The target is a DUF2153 domain-containing protein from unclassified Candidatus Bathyarchaeota.

Target sequence: MSQGWVETCQRILEQIQRMSQKRDRDRLDLIQSMRFSLYALHRSILGWLNWINNPDIMVTFNQKELEEMNKKLSEFITEFIKYDIEITAKGASKGMAAQRARSEADERARRTPEDMFYI

Starting binder sequence: MSEAKRKRIFRRLLRTLSEIIDTLRRIREREREGGGDDEALMAIEESLLRYIRDSAELLIEWGSQ

The predicted pose of the binder on its target:
Amino acid sequence: MSQGWVETCQRILEQIQRMSQKRDRDRLDLIQSMRFSLYALHRSILGWLNWINNPDIMVTFNQKELEEMNKKLSEFITEFIKYDIEITAKGASKGMAAQRARSEADERARRTPEDMFYI
Amino acid sequence: MSEAKRKRIFRRLLRTLSEIIDTLRRIREREREGGGDDEALMAIEESLLRYIRDSAELLIEWGSQ
Repeated sequence: MSQGWVETCQRILEQIQRMSQKRDRDRLDLIQSMRFSLYALHRSILGWLNWINNPDIMVTFNQKELEEMNKKLSEFITEFIKYDIEITAKGASKGMAAQRARSEADERARRTPEDMFYI
Repeated sequence: MSEAKRKRIFRRLLRTLSEIIDTLRRIREREREGGGDDEALMAIEESLLRYIRDSAELLIEWGSQ
């Protein structure tokens, strides 16, 4: 049972809700909140993959249903990468926002363990 | 939880992802034409949170049987 993944997602949801309640958010704040939400979605996809590998869950969904979800996740990842490249690069031209965003994304993507995500 | 409920939540997850995909495409079009849209960014954030909640709901109900 993937309860640890569920608890992690609940904690991430609470954090995102607190961030979205912050008043007077500028565009950089919104972009950073969206990048955190997408990072949380990435964690959700990993949990989903771990969940699918559970034999008791796999019998609930047939192969076509799993292929459909995989296609949608692939489409989403593709569209987000296109968005991140185009929009974040334009933000960098207006200032240091894209440099900061890339550094945060690189830090999250690295195998550095003690930060905000994993053990 | 019943198989029908699990399939209903699954279809909702697919719909939410489609909404996010469509919104990302429209934001990119608007940004290429010189516009920006903070409301669209907020809409994506809300859709992502809904997707994560629905995924967690499915797992919680599955595990509580």

All structures, and all judgments of whether a change strengthens, weakens or preserves binding, are computed rather than measured.

We begin with L17R+I21L, which is predicted to bind far more weakly than the parent sequence, our name for the best design so far. In the parent sequence, binder L17 and I21 in helix 1 both lie against target F76. The variant cannot be placed reliably. Burying arginine beside that ring and target K72 is plausibly costly, though I21L may contribute.

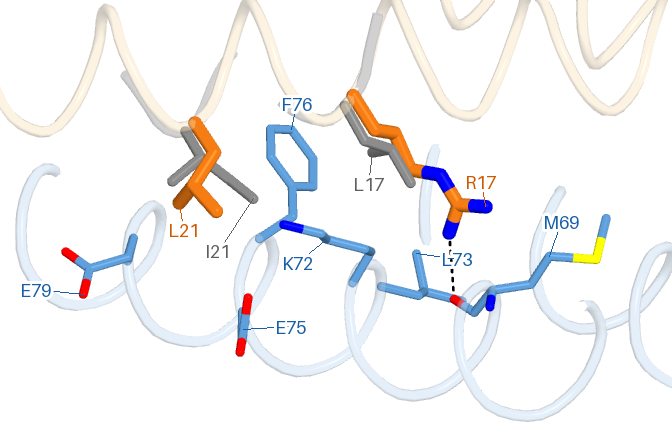
L17R+I21L near target K72, E75 and F76, with old side chains gray, new ones orange and target residues blue. Here and below, any dashes link polar atoms that lie close in one sampled model; the text follows the consensus of the predictions, so the two can differ.

With I27L+R32A, the modelled complex is about as tight as before, and the parent sequence stays. Leucine at binder position 27 keeps isoleucine's contact with target Y83. Alanine at 32 gives up a salt bridge to target E86, which suggests that this pairing at the end of helix 1 is dispensable.

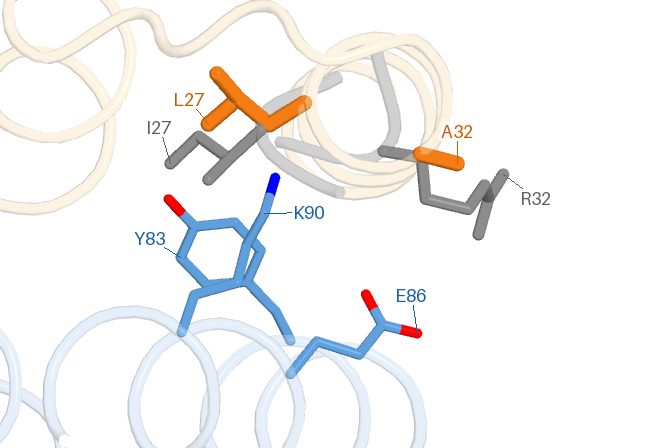
I27L+R32A with target Y83, E86 and K90.

If the binder undergoes F10I, its complex is expected to form less readily. Binder F10, in helix 1, nestles among target W48, F61, E65 and M69, whereas the isoleucine variant has no dependable pose. A smaller, branched side chain probably cannot fill the space that the flat ring occupies.

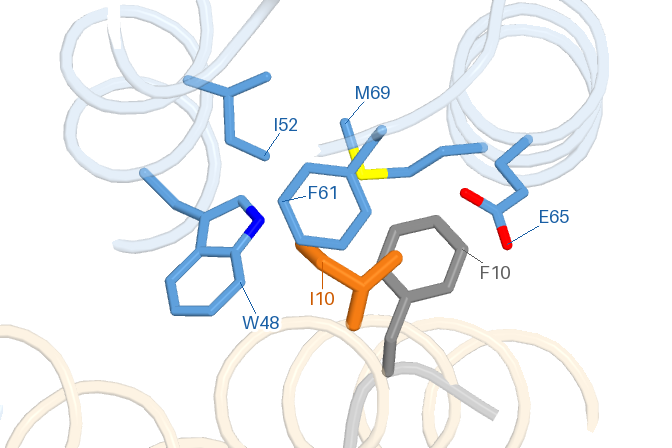
F10I among target W48, F61, E65 and M69.

Our model estimates that R28L+E46M boosts binding, so this becomes the parent sequence. Binder R28 forms salt bridges with target E79 and E86 but sits close to the like charge of target K82. Leucine gives up both bridges and removes the repulsion, while still resting on target K82, Y83 and E86. Position 46, in helix 2, makes no lasting contact before or after. Relief of repulsion is a reasonable explanation, but this step cannot separate the two replacements.

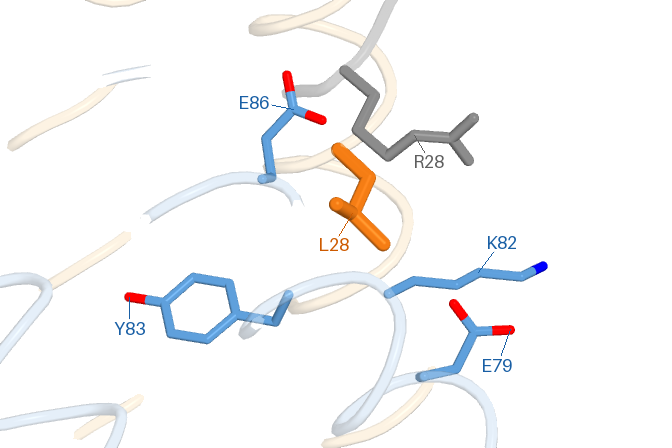
R28L with target E79, K82, Y83 and E86.

Next comes S55A, which is predicted to bind far more tightly and is carried forward. In binder helix 2, serine only grazes target W48, while alanine sits against target L41. The pose shifts, bringing binder L17 onto target I45 and off target W48 and L73. Alanine favors helices and has no hydroxyl needing a partner, so it probably lets the helix settle into this nonpolar surface.

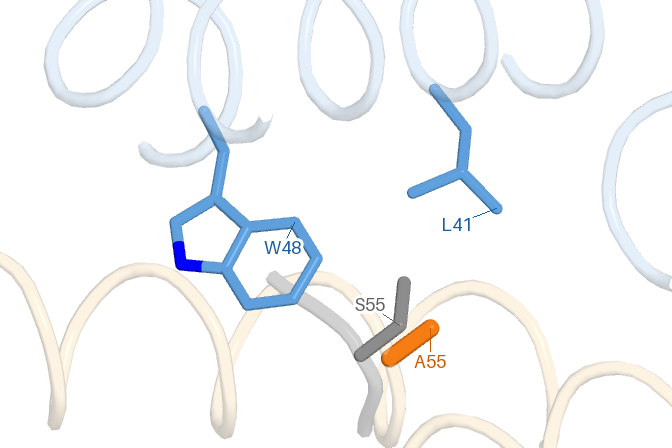
S55A beside target L41 and W48.

For I20N+I52L, the modelled complex is far looser than with the parent sequence. Binder I20 leans on target F76, which the polar asparagine scarcely reaches. At binder position 52, leucine keeps target S37 and L41 but trades I16 and L38 for A40, and the pose moves. Poorer hydrophobic packing on either helix could be responsible.

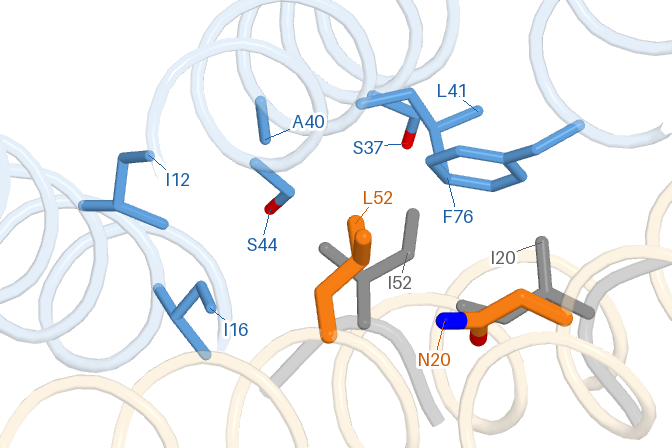
I20N+I52L with target I16, S37, A40, L41 and F76.

If the binder takes on E45Y+I52Y, its complex is expected to form far less readily, and no trustworthy pose emerges. In the parent sequence, binder E45 pairs with target R27 and lies along target L30 and M34. Tyrosine cannot supply that charge, and a second tyrosine may be too bulky for the niche that binder I52 fills.

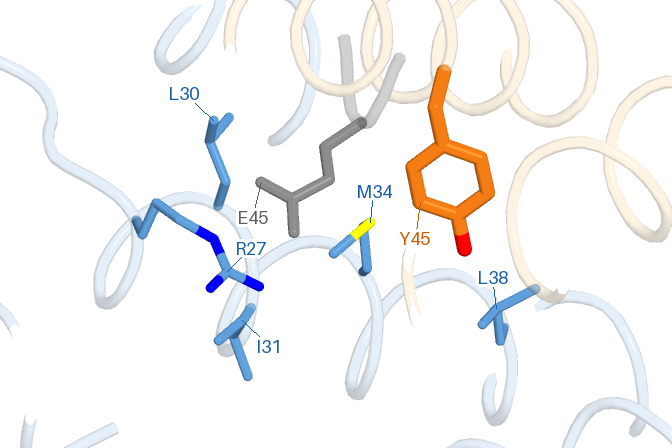
E45Y laid onto the earlier design's pose, near target R27, L30 and M34.

Our model estimates that A56V+E57V leaves binding about the same, so the parent sequence is retained. Valine at binder position 56 meets the same target residues as alanine, C9, I12 and L13, while position 57 largely withdraws from target L13. There appears to be room for a slightly larger nonpolar group at 56, with no evident gain in this pairing.

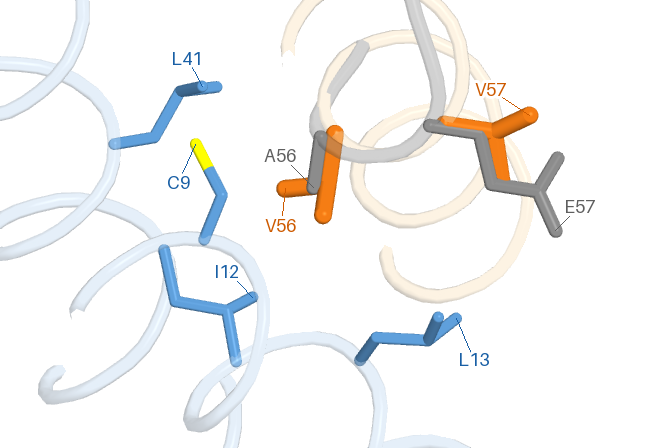
A56V+E57V with target C9, I12 and L13.

Now take R53Q+A56E, for which predicted binding is far weaker and the pose is uncertain. Binder R53 normally lies across target L13 and I16, and glutamine is shorter. Glutamate at 56 would put a charge in the nonpolar patch that accepts alanine and valine. That burial is a likely cause, although neither replacement is tested alone.

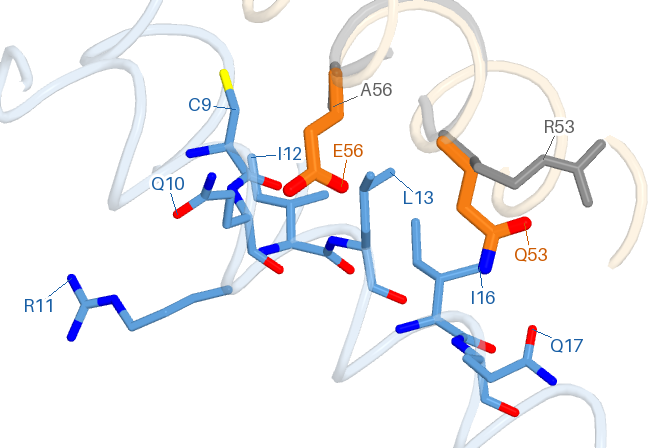
R53Q+A56E laid onto the earlier design's pose, near target C9, I12, L13 and I16.

The complex with the binder bearing F10A+L59A is predicted to be far looser. At binder position 10, alanine keeps only target F61, losing W48, E65 and M69. At 59, near the end of helix 2, it keeps target W5 but loses C9, S44 and W48. Both helices thus let go of target W48, probably leaving hollows where large side chains had fitted.

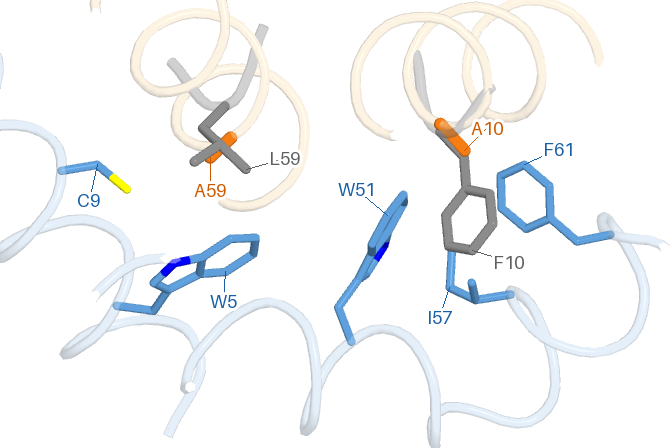
F10A+L59A with the old binder laid onto the new pose, near target W5, C9 and F61.

If the same positions undergo F10I+L59Y, the complex is expected to form far less readily, and the binder finds no reliable placement. F10I is already unfavorable alone in an earlier parent sequence. Tyrosine may add crowding where binder L59 fits between target W5 and W48, but its share is unknown.

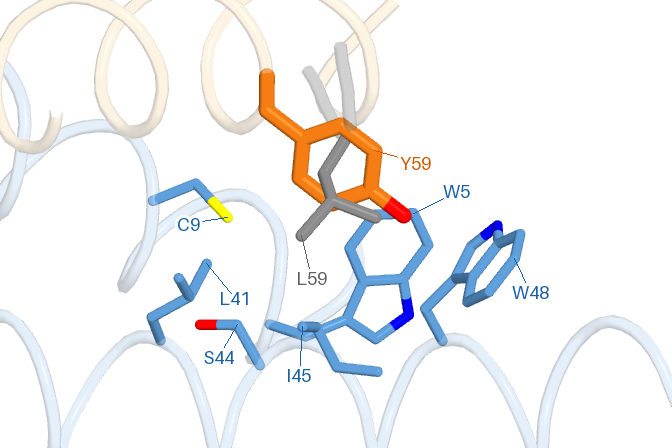
L59Y laid onto the earlier design's pose, among target W5, C9, S44 and W48.

Our model estimates that R6I+R32S greatly diminishes binding. Binder position 6, early in helix 1, moves its contact from target T60 to F61, and serine at 32 loses the salt bridge to target E86. Since the earlier step containing R32A loses that bridge without apparent harm, suspicion falls on R6I. The local contacts alone do not explain so large a drop.

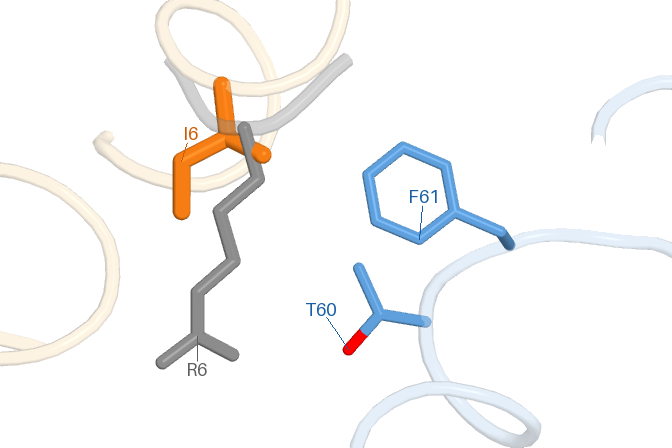
R6I beside target T60 and F61.

For R25N versus the parent sequence, predicted binding is about the same, and the replacement is not kept. Binder R25, in helix 1, forms a salt bridge with target E79, whereas asparagine hardly makes contact. Water competes well for exposed charges, which may be why this bridge seems to add little.

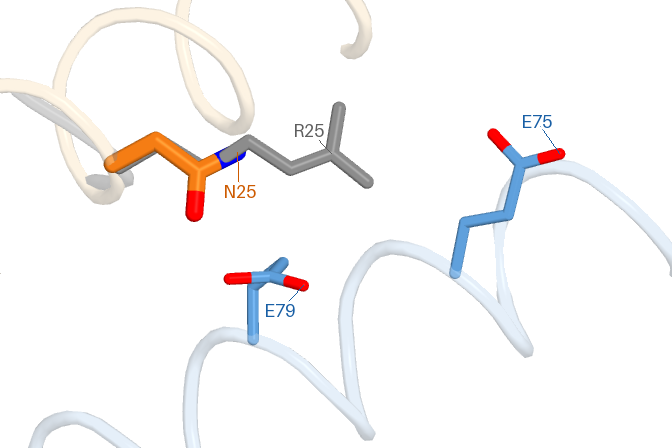
R25N near target E75 and E79.

With F10L, the modelled complex is far looser. Leucine leaves target W48, E65 and M69 and lies against target D56, T60 and F61 instead. The pose shifts, and binder K7 loses its salt bridge to target E65. Leucine, like isoleucine, is hydrophobic, so we infer that this site needs the ring's size and shape as well.

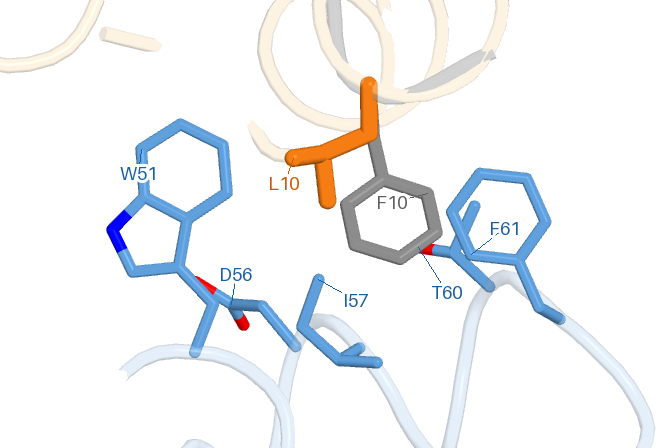
F10L with the old binder laid onto the new pose, near target D56, T60 and F61.

If the binder undergoes L59V+I60T, its complex is expected to form far less readily, with no well-defined pose. Valine shortens the binder side chain that reaches target W5 and W48. Threonine brings a hydroxyl to where binder I60 covers target C9, Q10 and L13. Either could loosen the hydrophobic hold of this end of helix 2.

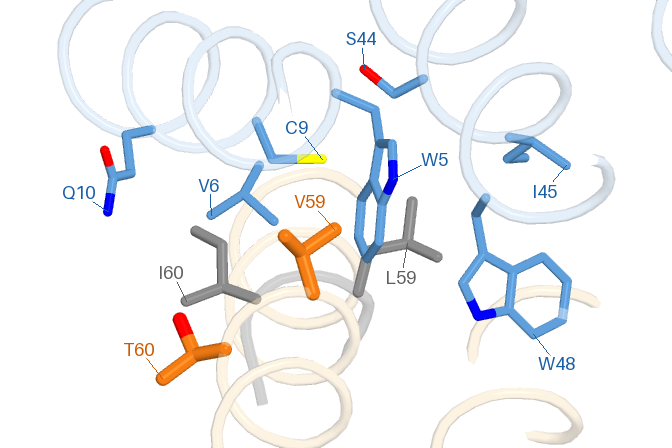
L59V+I60T laid onto the earlier design's pose, near target W5, C9, Q10 and W48.

Our model estimates that L14K+L48A boosts binding, and the variant becomes the parent sequence. Binder L14 lies against target E68, M69 and K72, while lysine instead forms a salt bridge with E68. Alanine at binder position 48 keeps leucine's contact with target M34. Binder F10 also gains target L66, and binder E45 gains a hydrogen bond to target Y83. Charge pairing may help, as may a closer fit around the smaller alanine, but the credit cannot be divided.

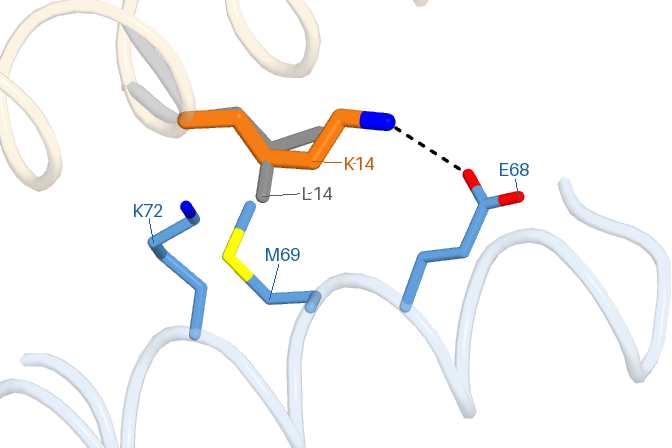
L14K with target E68, M69 and K72.

The best design overall carries L14K+R28L+E46M+L48A+S55A. It is predicted to bind far more tightly than the starting binder, with a confidently modelled interface in which binder M46 now touches target S20, R25 and L30.

Final binder sequence: MSEAKRKRIFRRLKRTLSEIIDTLRRILEREREGGGDDEALMAIEMSALRYIRDAAELLIEWGSQ

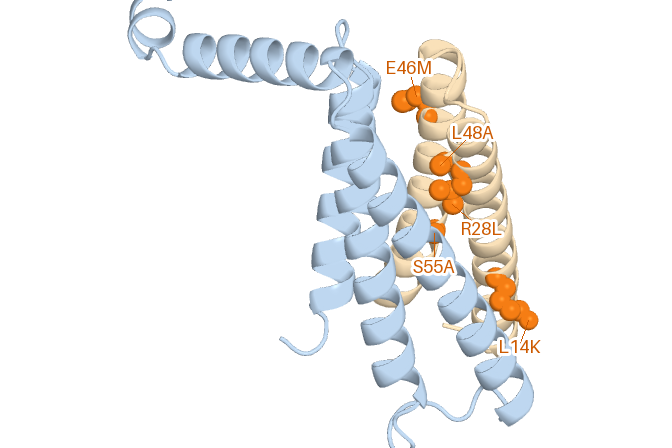
The whole final complex, target pale blue and binder pale orange, with side chains that differ from the start as orange spheres.

For this target, the predictions favor two helices presenting closely fitted nonpolar side chains. The clearest preferences, each tested alone, are phenylalanine at binder position 10, against target W48, F61 and M69, and alanine over serine at 55, against target L41. Paired replacements also support keeping binder L17, I20 and I21 around target F76, I52 against target L38 and L41, a small nonpolar residue at 56, and L59 and I60 around target C9.

Around that core, the favored design has binder R6 by target T60, K14 opposite target E68, E45 opposite target R27, an uncharged L28 beside target K82, and M46 and A48 on helix 2, though none is tested alone. The salt bridges from binder positions 25 and 32 appear optional. The predictions argue against smaller aliphatic substitutes for binder F10 and, less directly, against charged or polar groups in the hydrophobic contacts, tyrosine at 52 or 59, and shortening L59.